A binder for this IS6 family transposase from the Bacillus cereus group has to fit a largely helical surface on which aromatic and aliphatic side chains lie among polar and charged ones. The chemical problem is to cover the nonpolar patches while giving any buried polar group a partner. Every structure and effect on binding described here is a structure prediction model's estimate, presumably reasonable but never measured.

Target sequence: MKYFKGNQFKQNIILIAVGYYCRFSLSYRDVSETLKECGVSVHPTTVIHWVHEYGNLIYQMWKKKDKSTDLLGI

The starting binder is a 122-residue nanobody (VHH): QVQLVESGGGVVQAGGSLRLSCAASGSISNYELLAWYRQAPGNVRRLVAAIMAGDGGTNYEDSVRGRFTISRDNAENTVSLQMNSLKPEDTAIYYCNVDRFDRRTGKRYTSWGQGTQVTVSS

Co-folded model of the target and the binder:
């Protein structure tokens, strides 16, 4: 019911981290520190790995949905 | 796009040391991450060690932490992996990698070396 399973929680954190990196002018270290403030300790190089693995996917998802720049709140 | 050439691999006894070197054909200052990966027979290529080009922060696979040290030489455009206390399970092909992601275009830019064999015998 209210369980976070490790894989689902990790997947959500990865998507948020990659999204933050891609959407804002944040460094990998900034994203790592932001996650640490939320209680998630990940090294900046782990964030880089996530971005390299998922960044194109996230970018393509936003590109397909963004027929108008205002739809995504940019 | 840079070309990468690894060197320093070979056969060594368990407990021994090797130093791998990766020479780039040009500047690697535009890349965000410099790394060594390894691939043992029948396994996928896995990250061993990484160093962030900007601030020099490092990360290591748990099984090599305390035994391996990644470093870079900005003047030589090289990245190195000092491997100490080698174990038979460290036997693999080791690959040098440089990588960056352009968030404005969504494109990833990566280069790999051809690999260098490290064999650790009992």
């Amino acid at each position: 019911m209210k369980y976070f399973k490790g894989n689902q929680f990790k997947q959500n954190i990865i998507l948020i981290a990659v999204g933050y990196y891609c959407r804002f002018s944040l460094s990998y270290r900034d994203v790592s520190e932001t996650l640490k403030e939320c209680g998630v300790s990940v090294h900046p190089t782990t964030v880089i790995h996530w971005v390299h693995e998922y960044g194109n996917l996230i970018y393509q998802m936003w590109k397909k949905k963004d027929k108008s720049t205002d739809l995504l709140g940019i | 796009q840079v070309q990468l050439v690894e060197s320093g691999g070979g056969v060594v006894q368990a407990g021994g040391s090797l130093r791998l070197s990766c020479a780039a054909s040009g500047s690697i200052s535009n890349y965000e991450l410099l790394a060594w990966y390894r691939q043992a027979p029948g396994n996928v290529r896995r990250l061993v060690a990484a160093i962030m080009a900007g601030d020099g922060g490092t990360n290591y696979e748990d099984s090599v932490r305390g035994r391996f040290t990644i470093s870079r030489d900005n003047a030589e455009n090289t990245v190195s992996l000092q491997m100490n206390s080698l174990k038979p399970e460290d036997t693999a092909i080791y690959y040098c990698n440089v990588d960056r992601f352009d968030r404005r275009t969504g494109k990833r830019y990566t280069s790999w070396g051809q690999g260098t064999q490290v064999t650790v015998s009992s």

Numbering runs sequentially along each chain, not by an antibody scheme, and edits always refer to the binder.

The first variant combines E32D in CDR1 with R108L in CDR3. Neither old residue has assignable contacts, because the starting design cannot be placed reliably. The modelled interface improves, and this becomes the best design so far. D32 hydrogen-bonds to target Y28 and H52 and packs against both and I48, while L108 rests on target H52. A shorter acid and a nonpolar leucine plausibly suit these rings, though their contributions cannot be separated.

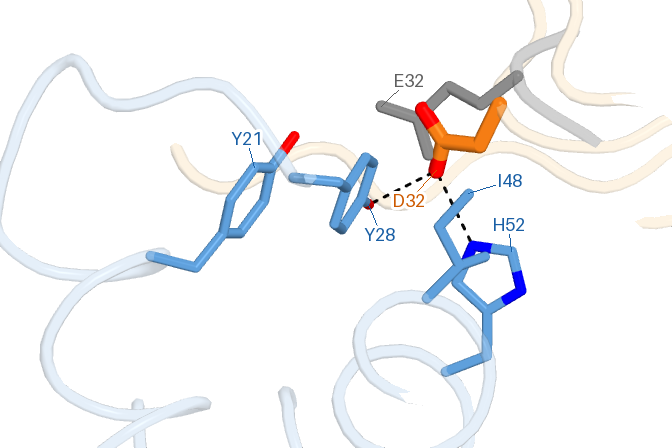
E32D beside target Y21, Y28, I48 and H52, with the old side chain gray, the new one orange and target residues blue. These views use one predicted model apiece and draw its polar contacts as dashes; the text counts only contacts that most of the models share.

The next variant pairs F101M with R104K in CDR3. F101 packs on target C22, V51 and G55, and the backbone of R104 hydrogen-bonds to target Y59. It is predicted to bind much worse, with no dependable pose. Lysine keeps the charge and backbone, so loss of the flat ring is the likelier cause.

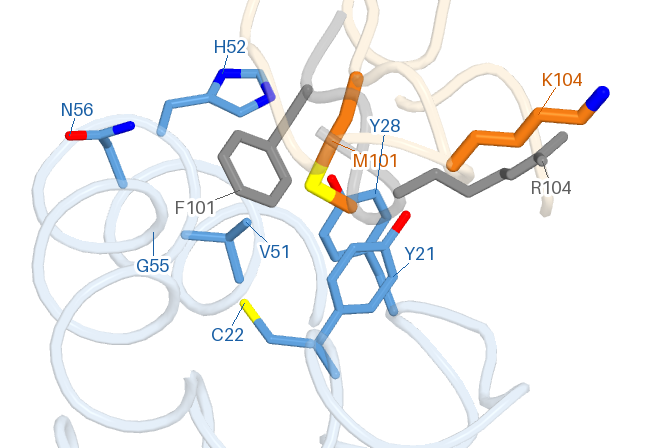
F101M and R104K overlaid on the earlier pose, near target C22, V51 and G55.

L33I and F101W alter the CDR1 leucine lying on target T45 and I48 and the same phenylalanine. Predicted affinity is far lower, and the binder's placement becomes uncertain. Both edits stay hydrophobic, which suggests that shape matters too.

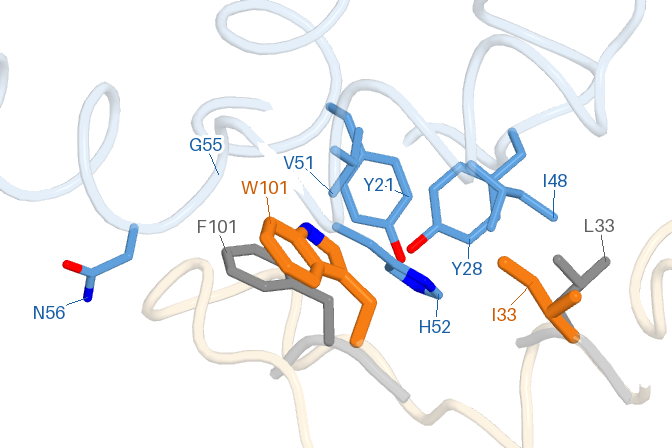
F101W and L33I on the earlier pose, with target I48, V51 and G55.

R103F and G106V act on CDR3. R103 packs on target Y21 and hydrogen-bonds to the backbone of Y21, F24 and L26, while the G106 backbone bonds to target N56. The modelled interface deteriorates sharply, leaving no reliable pose. Phenylalanine cannot replace arginine's hydrogen-bond donors, and valine may restrict the loop.

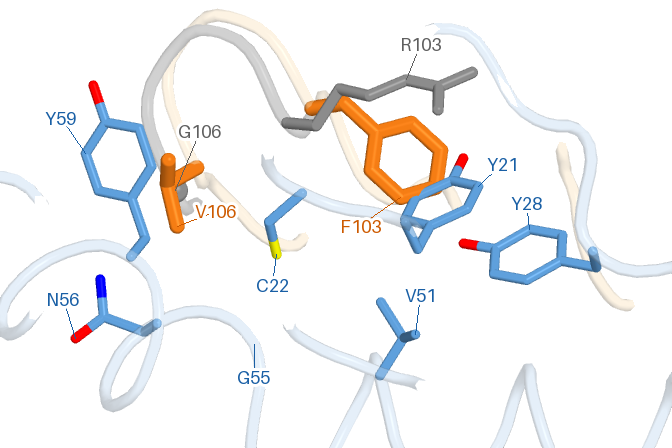
R103F and G106V on the earlier pose, near target Y21, C22 and N56.

F101S and G106Y change the ring over target V51 and the glycine at target N56. The modelled interaction gets much weaker, and no pose is trustworthy. Serine probably leaves the nonpolar patch uncovered, and a tyrosine elsewhere in the loop does not compensate.

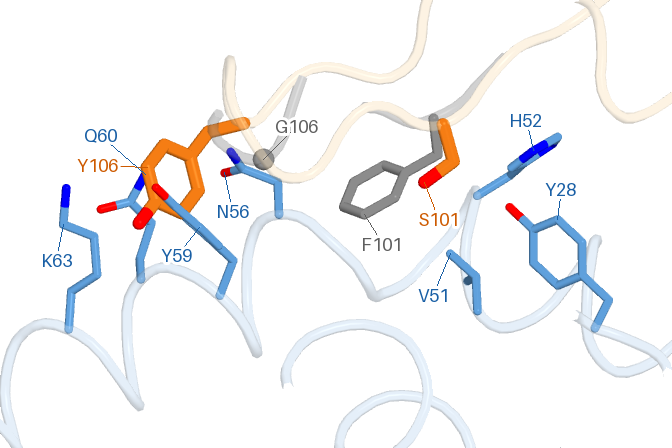
F101S and G106Y on the earlier pose, near target V51, N56 and Y59.

In CDR1, D32G and L33D replace the aspartate bonded to target Y28 and H52 and the leucine on target T45 and I48. Predicted affinity falls steeply, and the model cannot settle on a placement. Moving the acid one position along presumably sacrifices hydrogen bonds and puts charge against an isoleucine.

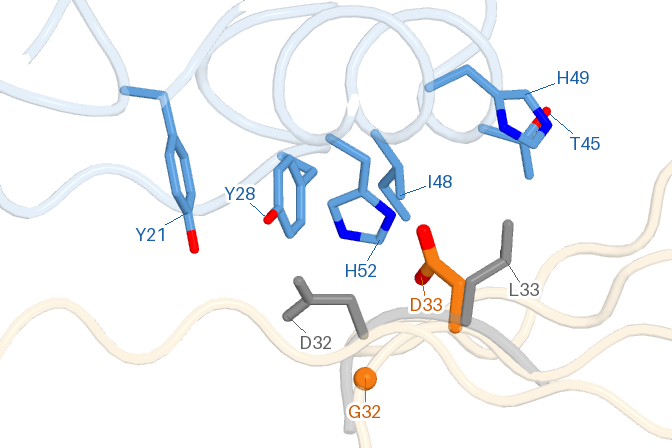
L33D and D32G on the earlier pose, with target Y28, T45, I48 and H52.

D32S and L33F change the same two residues, with the same target partners. This variant is also predicted to bind far worse and lacks a credible pose. Serine may fall short of the aspartate's partners, or phenylalanine may crowd the leucine's space.

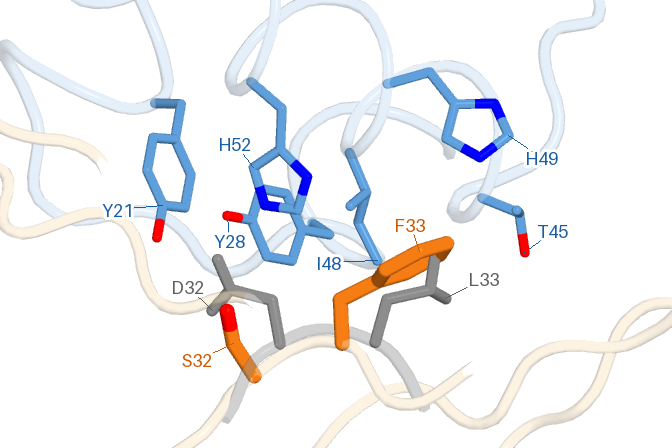
D32S and L33F near target Y28, T45, I48 and H52.

N59T changes a CDR2 residue that packs on and hydrogen-bonds to target T45, and D99S a CDR3 residue lying against target H52. The modelled interaction gets stronger, and both edits are carried forward. T59 packs on target H43 and T45, S99 hydrogen-bonds to target H52, and binder R103 gains contact with target C22. A small neutral hydroxyl may be easier to bury here than a carboxylate.

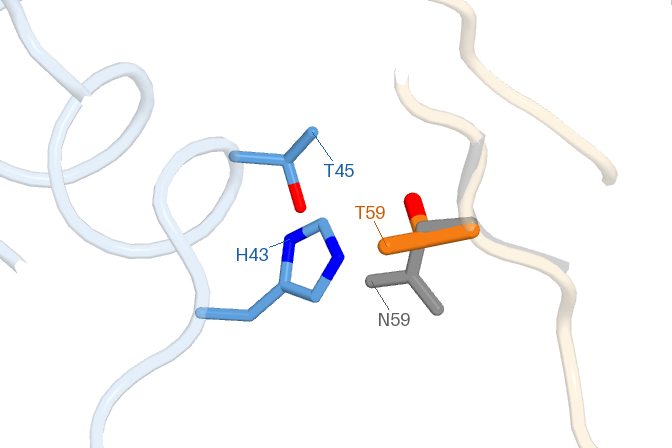
N59T beside target H43 and T45.

M52D replaces a CDR2 methionine packed on target P44, T45 and I48, while S99D exchanges the serine bonded to target H52 for the original acid. The modelled interface deteriorates greatly. The binder shifts: D52 touches target S27, D99 still bonds to target H52, and D32 loses target Y28 and I48. New CDR2 hydrogen bonds to target S27 and R29 apparently fail to repay the lost packing.

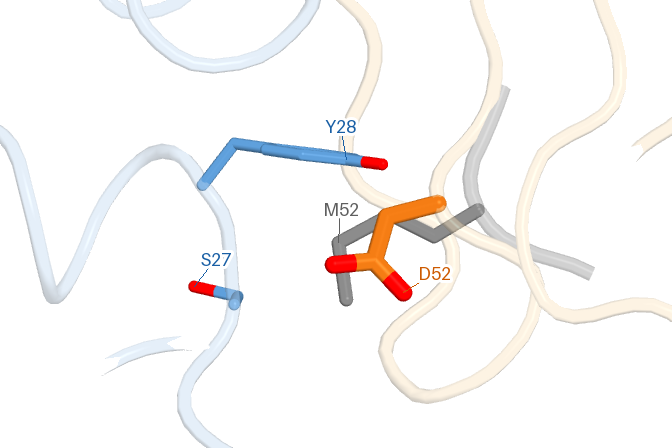
M52D near target S27 and Y28, with the old binder overlaid on the new pose.

M52E changes that methionine again, alongside T59S at the threonine on target H43 and T45. Predicted affinity is higher, making this the best design so far. In a shifted pose, E52 packs on target S27 and Y28, hydrogen-bonds to the backbone of Y28 and R29, and forms a salt bridge with R29. S59 only grazes the target. D32 gives up target Y28 and I48, but L33 reaches Y28 and framework L47 covers T45 and I48. Glutamate's extra methylene probably lets it satisfy backbone and arginine together, although T59S may contribute.

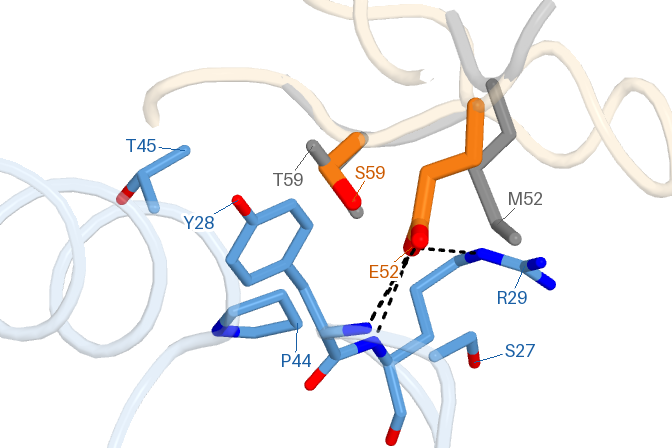
M52E and T59S with target S27, Y28, R29, P44 and T45, the old binder overlaid on the new pose.

G57A alters a CDR2 glycine just brushing target R29, and F101G removes the ring now lying on target Y21, C22, V51 and G55. The modelled interaction gets far weaker, with no convincing pose. Emptying that patch is the more obvious explanation.

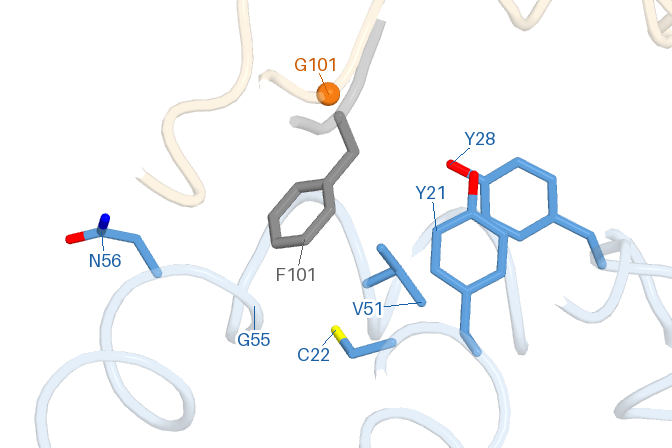
F101G on the earlier pose, among target Y21, C22, V51 and G55.

E52M and L108R restore the starting residues in place of the glutamate paired with target R29 and the leucine on target H52. The variant is predicted to bind much worse. M52 returns to target P44, T45 and I48, and D32 to target Y28, while L33 and L47 lose their recent gains. R108 still touches target H52. Position 52 thus appears to steer the pose, though the arginine may share in the penalty.

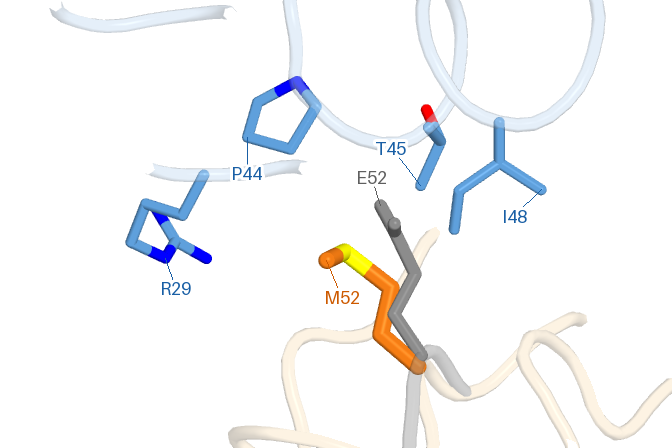
E52M near target R29, P44, T45 and I48, with the old binder overlaid on the new pose.

S99D and F101Y modify a serine now only skimming target H52 and the ring on target Y21, C22, V51 and G55. Predicted affinity is much lower. D99 bonds to target H52, but Y101 retains only target C22, and R103 loses target Y21 and the S25 backbone. The added hydroxyl may displace the ring and its neighbors.

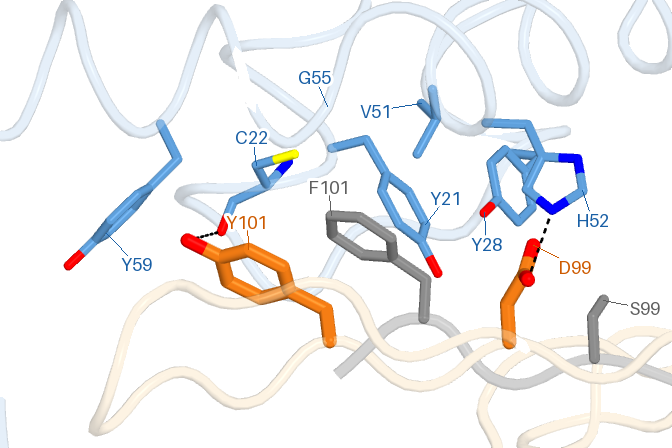
F101Y and S99D near target Y21, C22, V51 and H52.

S99F and L108W enlarge the two residues beside target H52. The modelled interface deteriorates markedly. F99 packs on target Y21, Y28, V51 and H52, and W108 spreads from target C22 to Y59 and bonds to N56. However, F101 loses target V51 and G55, and binder Y60 loses its backbone bond to target H43. The new rings seem to compete with F101, so added contact need not mean a better fit.

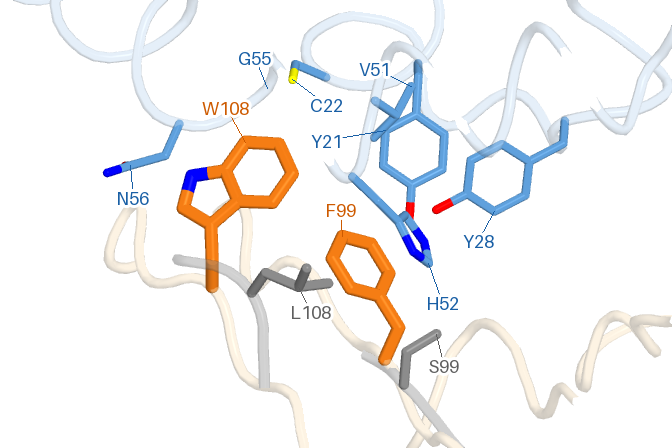
L108W and S99F among target Y21, Y28, V51, H52 and N56.

E52D shortens the acid paired with target R29, and R104F changes the residue whose backbone bonds to target Y59. The modelled interaction gets much weaker. F104 keeps its bond, but D52 holds only target S27 and the Y28 backbone, and R103 loses the backbone of target S25 and L26. Aspartate appears too short for the salt bridge.

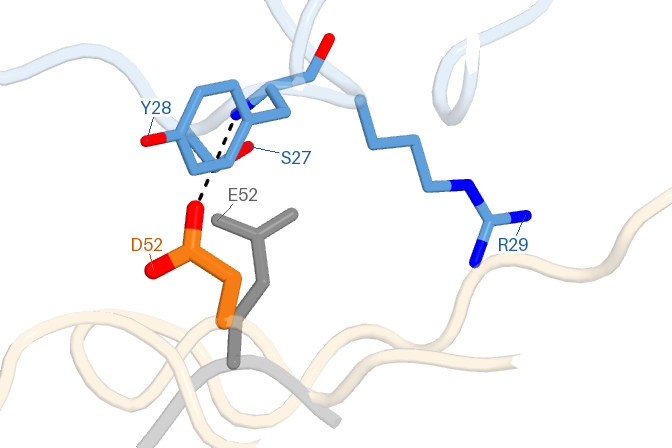
E52D beside target S27, Y28 and R29.

T58V changes a CDR2 residue at the fringe of target R29, and R103F replaces the arginine engaging target Y21, C22, S25 and L26. Predicted affinity drops a long way. V58 remains marginal, while F103 touches only target C22, pointing to the lost hydrogen bonds as the main cost.

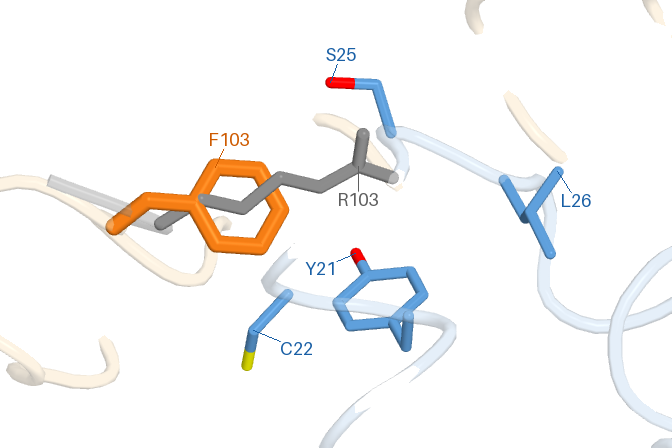
R103F with target Y21, C22, S25 and L26.

L33I, at the leucine on target Y28 and I48, is next combined with E52D, at the glutamate bridging to target R29. This pair is predicted to bind far worse. I33 keeps both partners, whereas D52 retains only the target Y28 backbone. New bonds from D55 to target S27 and S99 to target H52 do not compensate, again implicating the shorter acid.

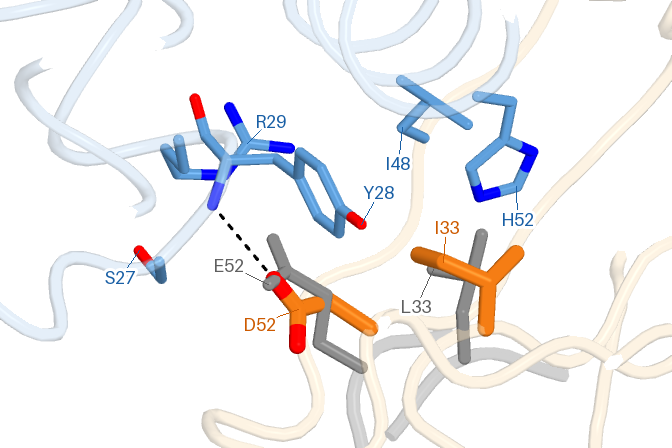
E52D and L33I near target S27, Y28, R29 and I48.

T58V, still peripheral to target R29, accompanies G106E at the glycine bonded to target N56. The modelled interface deteriorates severely. V58 gains nothing and E106 scarcely meets N56, which bonds to the L108 backbone instead. F101 loses target V51, and R103 its bond to target Y21. A side chain at 106 may distort CDR3.

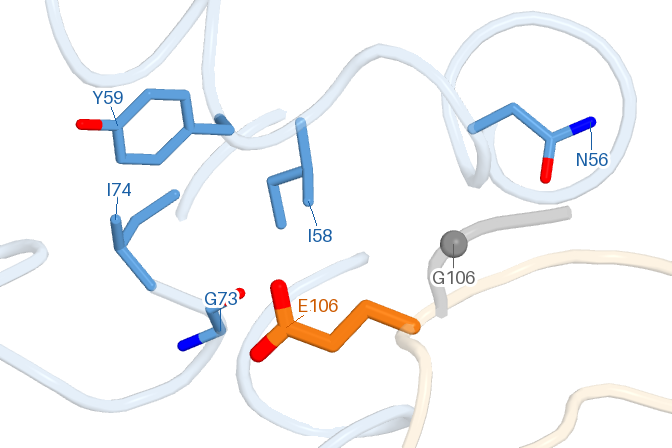
G106E near target N56, I58 and Y59.

E52R and L108R put arginines in place of the glutamate at target R29 and the leucine on target H52. Predicted affinity is far lower, and no pose is reliable. R52 would face a like charge, making repulsion a likely contributor.

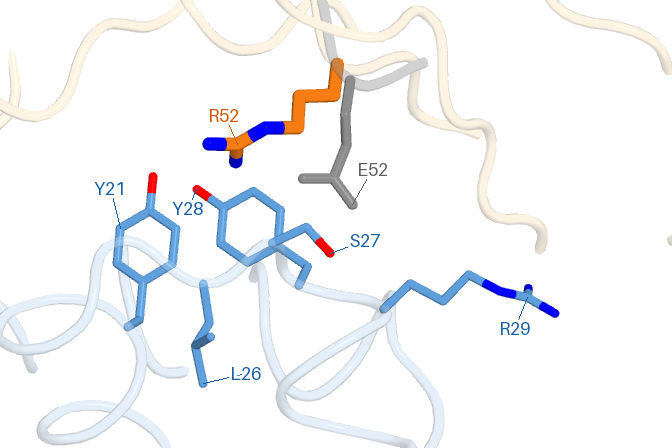
E52R on the earlier pose, beside target S27, Y28 and R29.

The best design overall is the variant that introduced M52E and T59S: QVQLVESGGGVVQAGGSLRLSCAASGSISNYDLLAWYRQAPGNVRRLVAAIEAGDGGTSYEDSVRGRFTISRDNAENTVSLQMNSLKPEDTAIYYCNVSRFDRRTGKLYTSWGQGTQVTVSS

It differs from the start by E32D, M52E, N59S, D99S and R108L and is predicted to bind far better, although confidence in its modelled interface is only moderate.

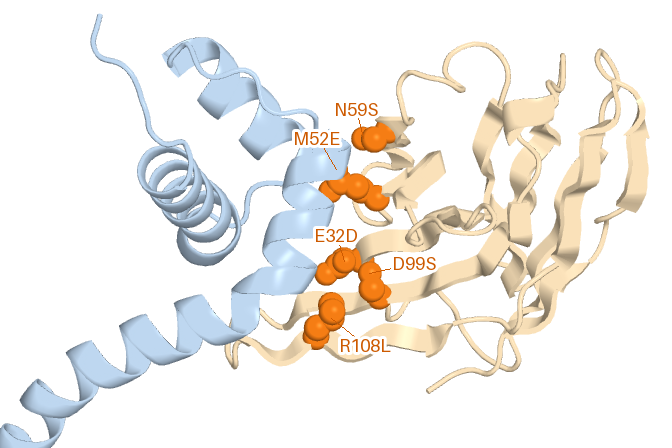
The final complex, with the target pale blue, the binder pale orange and side chains that differ from the start as orange spheres.

The predictions favor an acid long enough to reach both target R29 and the adjacent backbone, supplied by E52 and supported by a salt bridge from D55. They favor phenylalanine at 101 over target Y21, C22, V51 and G55, and arginine at 103 donating hydrogen bonds around target Y21, S25 and L26. Binder leucines 33, 47 and 108 cover target Y28, T45, I48 and H52. Polar contacts complete the interface: D32 with target Y21, Y60 and D62 with target H43, and the backbones of R104 and G106 with target Y59 and N56. Position 99 appears best kept small and neutral, and 106 as glycine. The predictions disfavor a shorter or positive residue at 52, any tested replacement of F101 or R103, and bulky rings that crowd F101. Because every edit came in a pair, these preferences remain inferences.